The target is a FeoA-like domain-containing ferrous iron transport protein from Erysipelotrichaceae: MRLKDVPLSSTVKVVSIDLNEDTKRRLQSLGMLPGTPLQVLHRKKSGTMVISLRSNRFAIGSKMSAGIEVDHV

The starting binder is a nanobody: QVQLQESGGGLVQAGGSLRLSCAASGGTSSIYTMAWFRQAPGKAREFAAGILWRSGSTDYEDSVKGRFTISRDNAKNTMYLQMNSLKPEDTAVYYCAAGRLDLEIIPLSDNLYDYWGKGTQVTVSS

Predicted structure:
Amino acid sequence: MRLKDVPLSSTVKVVSIDLNEDTKRRLQSLGMLPGTPLQVLHRKKSGTMVISLRSNRFAIGSKMSAGIEVDHV
Amino acid sequence: QVQLQESGGGLVQAGGSLRLSCAASGGTSSIYTMAWFRQAPGKAREFAAGILWRSGSTDYEDSVKGRFTISRDNAKNTMYLQMNSLKPEDTAVYYCAAGRLDLEIIPLSDNLYDYWGKGTQVTVSS
């Protein structure tokens, strides 16, 4: 399932990153690695979502969240 | 190396407007994200608004959305915060922050920003 489709307040685990190699590498350096949990904290009307990863919060756009494969914990 | 200077703070009555500016200088080619944080008396510093420098995409804290508008002027390396319909709850020191994270994401946590201004006081009287 894609991160963009994850319900609010859900915790999921990272499966893979289907984005260009530079973006993937940088996301991995933030701790977005296979098996790493992340939580969807908020979803905005624009399609932007706020996530928590390793206790840090990020606002990410729908293009990026569409490229991140996740699964239920 | 990167230096950030805020300006435009002051005292304003509730319902009023202010425009904050943040001028960036030094090695600004390394900046990918800029944001305004604010710290009310006795509270933690919190995200208010952010902008991706390349794409211009923005994000706002819910409490300011619709009232605040963040923008940039690439030619002047300057970020702005237009604050309208100000409330006493908006009283805080406003900080300009810049980050080197080369991603199309906006960090909402202050520890992910690399450079900070000294802050500018905004006071909204009732």
């Amino acid at each position: 399932m894609r991160l963009k489709d994850v319900p609010l307040s859900s915790t999921v685990k990272v499966v893979s990153i289907d984005l260009n190699e530079d973006t993937k590498r940088r996301l991995q350096s933030l701790g977005m690695l296979p098996g790493t949990p992340l939580q969807v904290l908020h979803r905005k009307k624009s399609g932007t979502m706020v996530i928590s990863l390793r206790s840090n919060r990020f606002a990410i756009g729908s293009k990026m969240s569409a490229g991140i494969e996740v699964d239920h914990v | 190396q990167v230096q950030l200077q805020e300006s435009g703070g002051g005292l304003v009555q509730a319902g009023g407007s202010l425009r904050l500016s943040c001028a960036a200088s030094g090695g600004t080619s390394s900046i990918y994200t800029m944001a305004w944080f604010r710290q009310a008396p006795g509270k933690a510093r919190e995200f208010a608004a952010g902008i991706l420098w390349r794409s211009g995409s923005t994000d706002y804290e819910d409490s300011v959305k619709g009232r605040f508008t963040i923008s940039r002027d690439n030619a002047k390396n300057t970020m702005y915060l237009q604050m309208n319909s100000l409330k006493p709850e908006d009283t805080a020191v406003y900080y300009c922050a810049a980050g080197r994270l080369d991603l199309e994401i906006i960090p909402l946590s202050d520890n992910l920003y690399d450079y900070w201004g000294k802050g500018t006081q905004v006071t909204v009287s009732s």

Residues are numbered sequentially along each chain, not by an antibody scheme. The target's site has a helical part, with T23, R26, L27, L30 and M64, and a strand part, including K44, V50 and N56 through I60. The nanobody's CDR3 loop spans both: L101, D102 and L103 meet the helical part, I105 bridges the two, and I106 and L108 pair their backbones with a target strand. Binder S109, N111 and L112 gather around target N56 to F58, while binder D59 in CDR2 and framework Y60 hold target K44.

Every structure here, and every verdict on whether binding rises, falls or holds, comes from computation rather than measurement. Each candidate is compared with its parent sequence, the best design so far.

Problem: What happens when CDR3 takes L108->D and N111->G?

Solution: The candidate is a far poorer predicted binder. In the parent, L108 rests against target V50, R57, F58 and A59, and N111 hydrogen-bonds to target N56. The candidate has no reliable pose. A carboxylate on that largely nonpolar patch is plausibly costly, but so is losing the asparagine side chain.

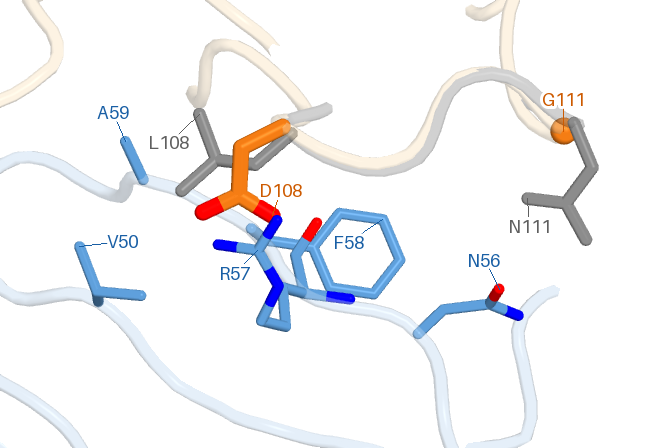
L108->D and N111->G laid onto the parent's pose, with old side chains gray, new ones orange, and target V50 and N56 to A59 blue. Dashes in these pictures mark polar contacts in a single prediction; only those that persist from model to model count as bonds in the text.

Problem: How do P107->R and N111->D fare together?

Solution: They are expected to reduce affinity sharply. Binder P107 only grazes target R57 and F58, while N111 bonds to target N56. The altered binder cannot be placed with confidence, so no new contacts explain the result. Losing proline's rigidity may unsettle the strand pairing on either side.

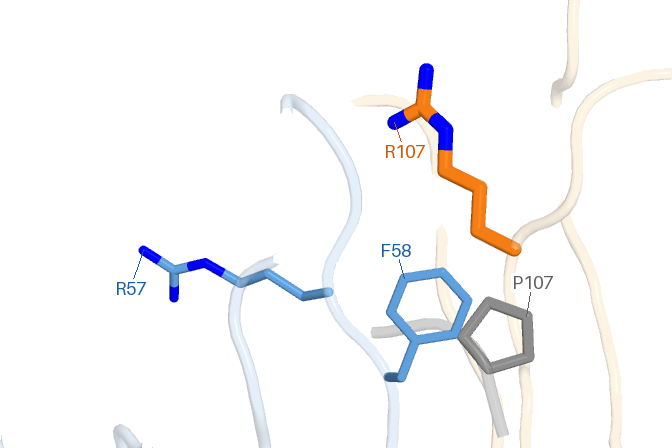
P107->R beside target R57 and F58.

Problem: What follows from D102->V, L103->Y and L112->H?

Solution: A much poorer predicted binder results, with an uncertain pose. The substitutions remove the charge that pairs with target R26 and replace two leucines, one against target T23, R26 and L27, the other against target N56 and F58. Any of the three could be responsible.

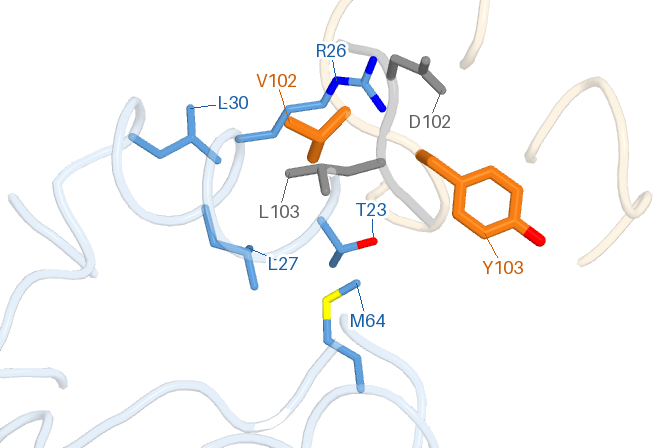
D102->V and L103->Y overlaid on the parent's pose, near target T23, R26 and L27.

Problem: What does L112->V do alone?

Solution: It is expected to enhance affinity, and it enters the parent sequence. Valine touches target N56 and F58 as leucine does, and binder P107 now settles against target F58. The shorter side chain may let the loop sit more snugly around that ring.

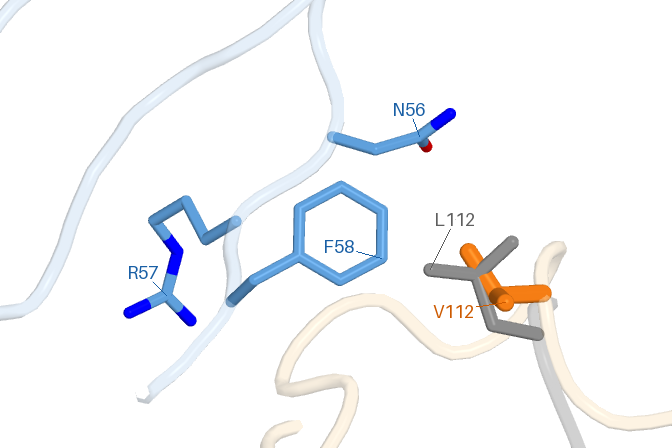
L112->V with target N56, R57 and F58.

Problem: Where do W53->I, E104->D and S109->D take the design?

Solution: This candidate is a better predicted binder, and all three substitutions are carried forward. Like serine, D109 hydrogen-bonds to the backbone of target R57, but it trades packing against target N56 for packing and a salt bridge with R57. Binder position 53 has no lasting contact either way, 104 still only brushes target M64, and V112 loses its packing with target F58. The new charge pair is the likeliest contributor, though this candidate does not isolate it.

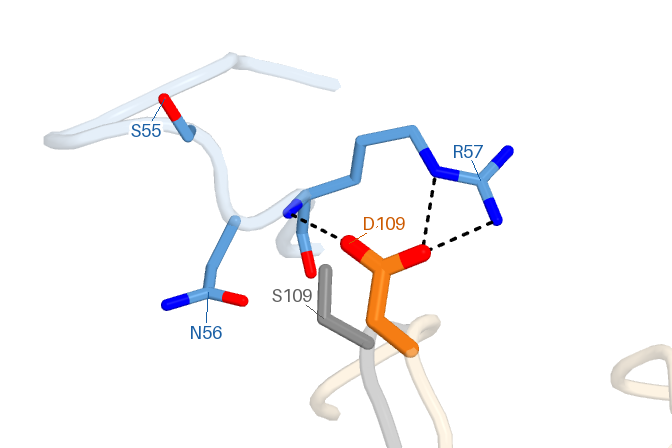
S109->D with target S55, N56 and R57.

Problem: D109->N swaps an acid for an amide of similar size. What is the effect?

Solution: The swap is expected to reduce affinity greatly. N109 keeps the bond to target R57's backbone and leans on target N56, but the salt bridge is gone. Binder Y60, D102 and L108 each lose a backbone hydrogen bond, although L103 gains contact with target M64. With shape nearly unchanged, the result suggests that the negative charge matters.

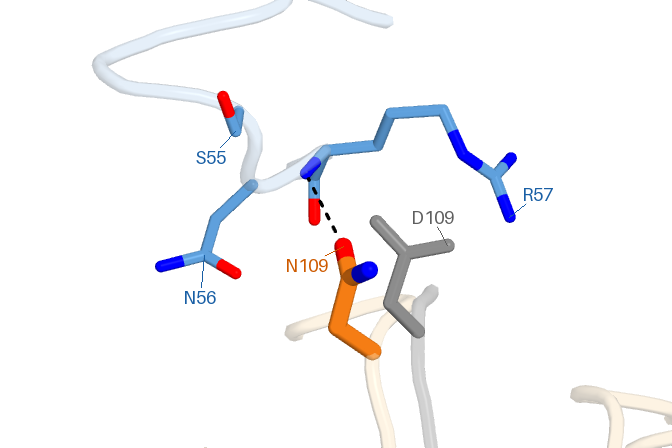
D109->N next to target S55, N56 and R57.

Problem: What comes of T33->Q in CDR1 with S57->N in CDR2?

Solution: The pair is expected to enhance affinity, and both join the parent sequence. Neither binder position touches the target consistently, before or after, so the contacts do not explain the gain.

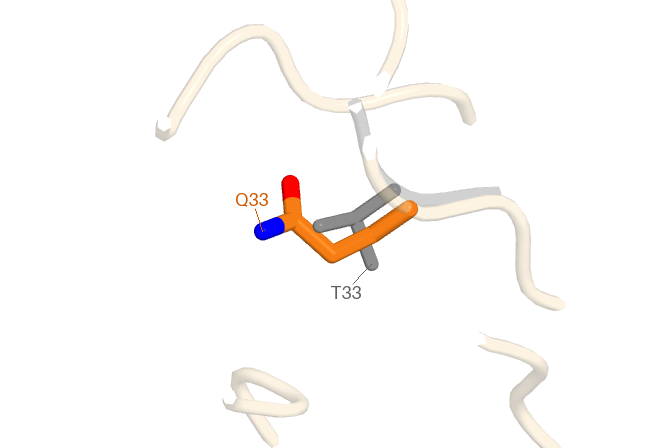
T33->Q, with no target residue near enough to draw.

Problem: How does a candidate with L108->A, D109->N and V112->L compare?

Solution: It is a far poorer predicted binder. A108 keeps its backbone pairing with target R57 but no longer reaches target V50 or F58, and N109 gives up the salt bridge. L112 regains target F58, and binder D59 picks up a salt bridge to target R57, while binder D102 loses its own to target R26. These and other rearrangements apparently cannot make up for what is removed.

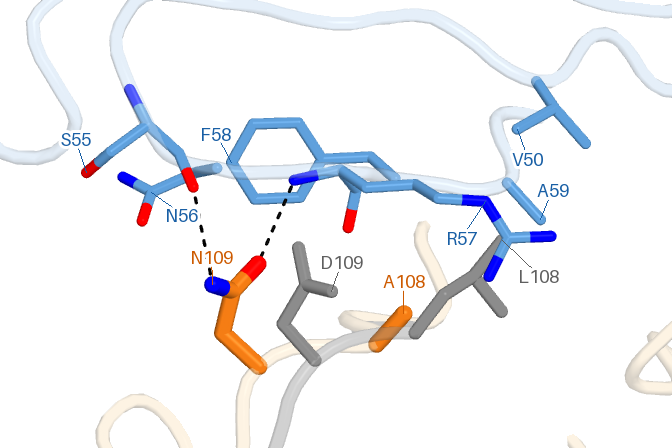
D109->N and L108->A against target V50 and S55 to A59.

Problem: What about L103->F with V112->E?

Solution: Together they are expected to reduce affinity substantially. F103 keeps target R26 and L27 but leaves T23 for L30 and M64, while binder I105 loses its contact with target M64. E112 hydrogen-bonds to target N56 and lies against F58. The larger ring may crowd I105, or the new charge may suit its aromatic neighbour poorly.

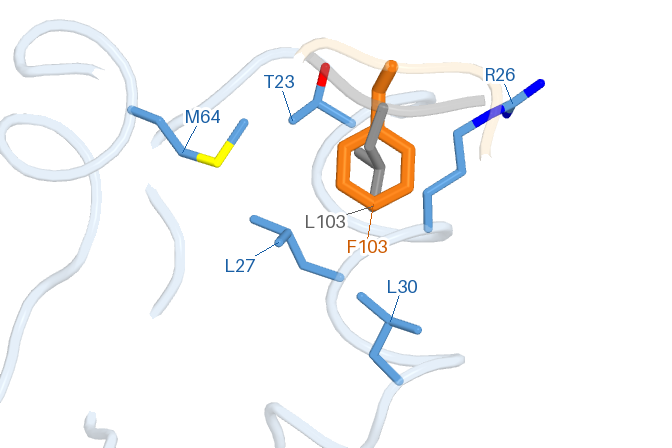
L103->F among target T23, R26, L27, L30 and M64.

Problem: How does the binder respond to D59->N in CDR2?

Solution: Predicted affinity is about unchanged, and the parent sequence keeps D59. The salt bridge to target K44 becomes a hydrogen bond, and contact with target A59 persists. A neutral polar partner seems sufficient for this lysine, in contrast to the same swap at binder position 109.

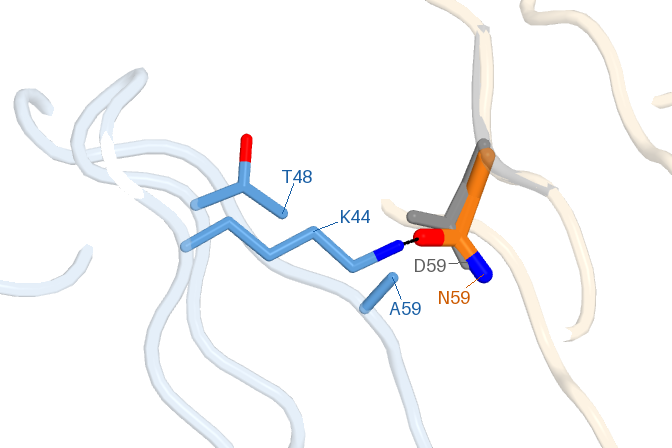
D59->N with target K44, T48 and A59.

Problem: What do D104->H, L108->I and D109->G produce?

Solution: They give a much poorer predicted binder with no dependable pose. D104 has little contact to lose, but L108 and D109 both grip target R57. Glycine cannot form the salt bridge, and isoleucine branches nearer the backbone than leucine, which may spoil the fit.

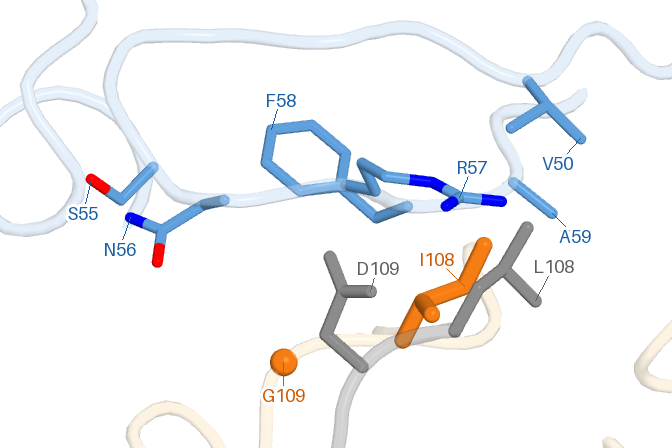
L108->I and D109->G superimposed on the parent's pose, with target V50 and S55 to A59.

Problem: How does I105->T affect binding?

Solution: This single substitution is expected to reduce affinity steeply. Isoleucine nestles among target F58, I60 and M64, whereas threonine merely skims target F58, A59 and I60. Threonine is similarly branched but smaller and polar, so this patch appears to need nonpolar bulk.

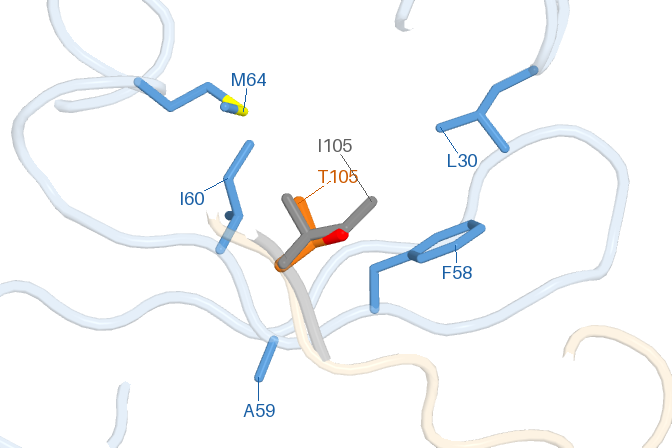
I105->T facing target F58, A59, I60 and M64.

Problem: Suppose L103->Y, I105->L and V112->L come together. What then?

Solution: The result is a far poorer predicted binder. L105 retains isoleucine's partners and adds target L27 and L30, and L112 adds target F58. However, Y103 abandons target T23, R26 and L27 for L30 and F58, while binder L101 and N111 lose their holds on target L30 and N56. Extra contacts locally may come at the expense of the rest of the loop.

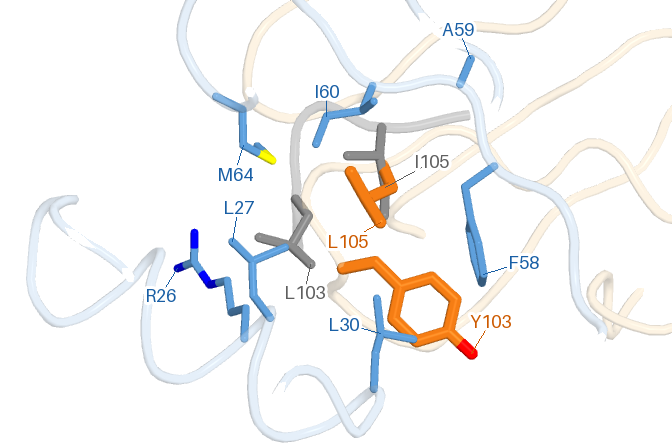
I105->L and L103->Y with target R26, L27, L30, F58, I60 and M64.

Problem: What is the outcome of D102->E with L103->Y?

Solution: The combination is expected to reduce affinity markedly. D102 forms a salt bridge with target R26, which E102 scarcely touches. Y103 keeps target T23 but shifts from R26 and L27 to N20 and M64. Aromatic residues may fit poorly at 103, although each has come with other substitutions.

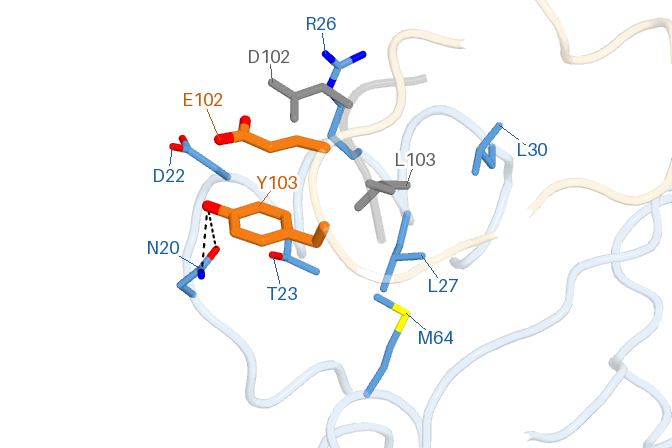
L103->Y and D102->E near target N20, T23, R26, L27 and M64.

Problem: How do L101->D and I106->V play out?

Solution: This candidate is a much poorer predicted binder. Position 101 leaves target L30 to form a salt bridge with target K44 and touch V50, and position 106 loses its backbone pairing with target A59. The new salt bridge seems to accompany a displaced loop.

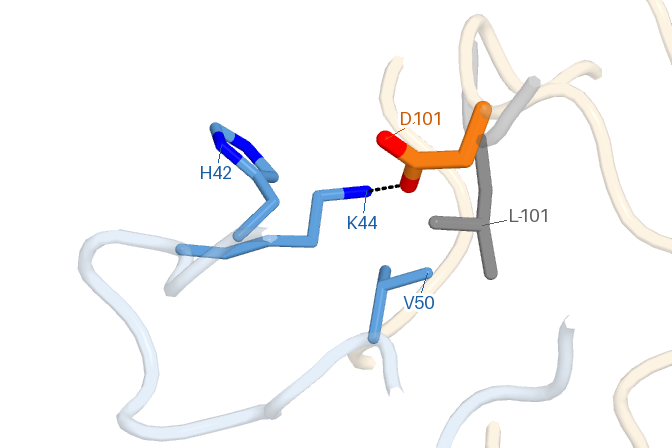
L101->D with target H42, K44 and V50, the parent laid onto the new pose.

Problem: What does reversing a charge with D109->R do?

Solution: It is expected to reduce affinity strongly. R109 lets go of target R57, instead bonding to the backbone of target S55 and resting on N56. Binder N111 and V112 lose target N56, and L108 loses a hydrogen bond to target R57. Repulsion between the arginines, together with added bulk, is a reasonable explanation.

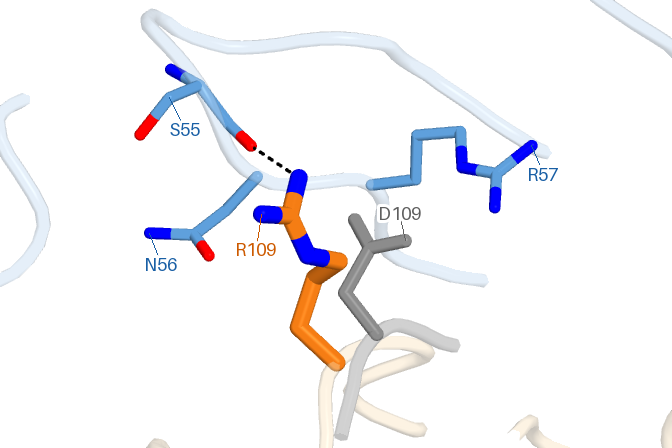
D109->R alongside target S55, N56 and R57.

Problem: Where does D102->E with D104->R lead?

Solution: It leads to a far poorer predicted binder. Here E102 preserves the packing and salt bridge with target R26, and position 104 still only grazes target M64. Binder L108 loses a backbone hydrogen bond to target R57, but the contacts do little to explain so large a drop.

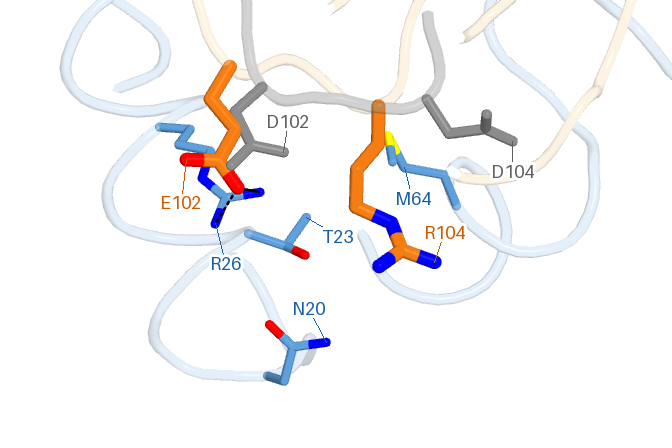
D102->E and D104->R with target N20, T23, R26 and M64.

Problem: What happens with L108->I and D109->E?

Solution: They are expected to reduce affinity greatly. The binder adopts a different pose, and both residues leave target R57: I108 meets target R26 and M64, while E109 touches target M64 and bonds to the backbone of target G61. Preserving chemical class may not be enough where branching and length set the fit.

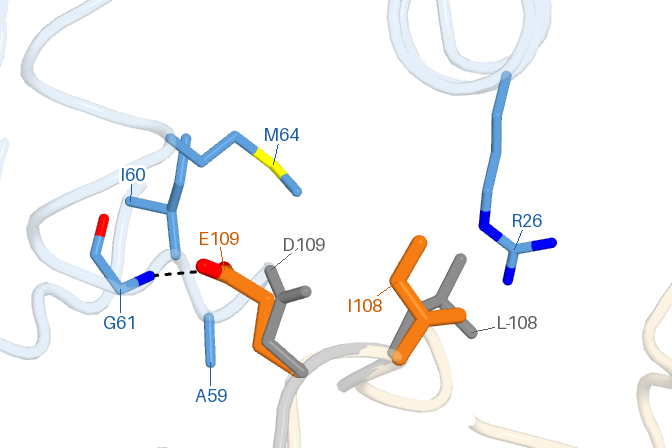
L108->I and D109->E near target R26, G61 and M64, the parent laid onto the new pose.

Problem: How does the design fare with I105->M, L108->T and D109->Y?

Solution: It becomes a much poorer predicted binder, and no pose can be trusted. The substitutions replace both hydrophobic residues at 105 and 108, which touch target F58, along with the acid paired with target R57. Their separate costs cannot be told apart.

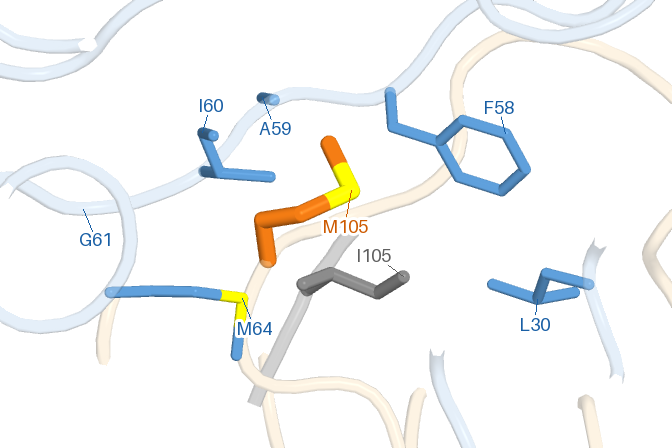
I105->M overlaid on the parent's pose, with target F58, I60 and M64.

The best design overall is: QVQLQESGGGLVQAGGSLRLSCAASGGTSSIYQMAWFRQAPGKAREFAAGILIRSGNTDYEDSVKGRFTISRDNAKNTMYLQMNSLKPEDTAVYYCAAGRLDLDIIPLDDNVYDYWGKGTQVTVSS

It carries T33->Q, W53->I, S57->N, E104->D, S109->D and L112->V. It is a far better predicted binder than the starting nanobody, and its interface is modelled with confidence.

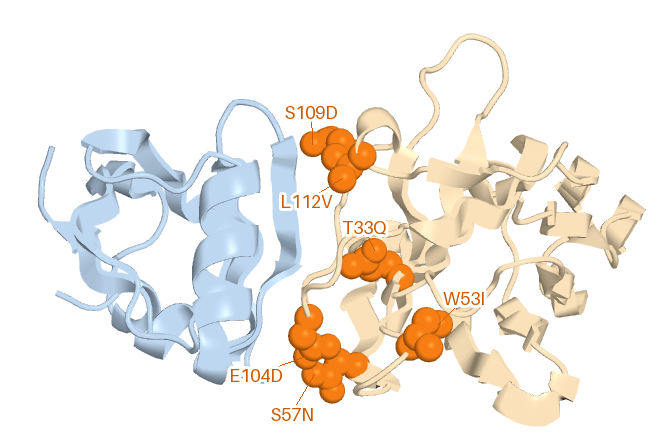
The final complex, with the target pale blue, the binder pale orange and side chains that differ from the start as orange spheres.

For this target, the predictions favor a CDR3 that pairs its backbone with the target strand through I106 and L108 and sets aliphatic side chains on the neighbouring nonpolar surface. Single substitutions give the clearest lessons: isoleucine over threonine at 105, against target F58, I60 and M64; aspartate over asparagine or arginine at 109, opposite target R57; and valine over leucine at 112. At binder position 59, either aspartate or asparagine serves target K44.

Less directly, combined substitutions support keeping L101 and L103 on the helical surface, D102 beside target R26, P107 and L108 against target F58, and N111 beside target N56. The predictions discourage aromatic bulk at 103, small or polar replacements for the hydrophobic anchors, and loss of the negative charge at 109. They also warn against judging a substitution by its new contacts alone, since those gains often come with losses elsewhere in the loop.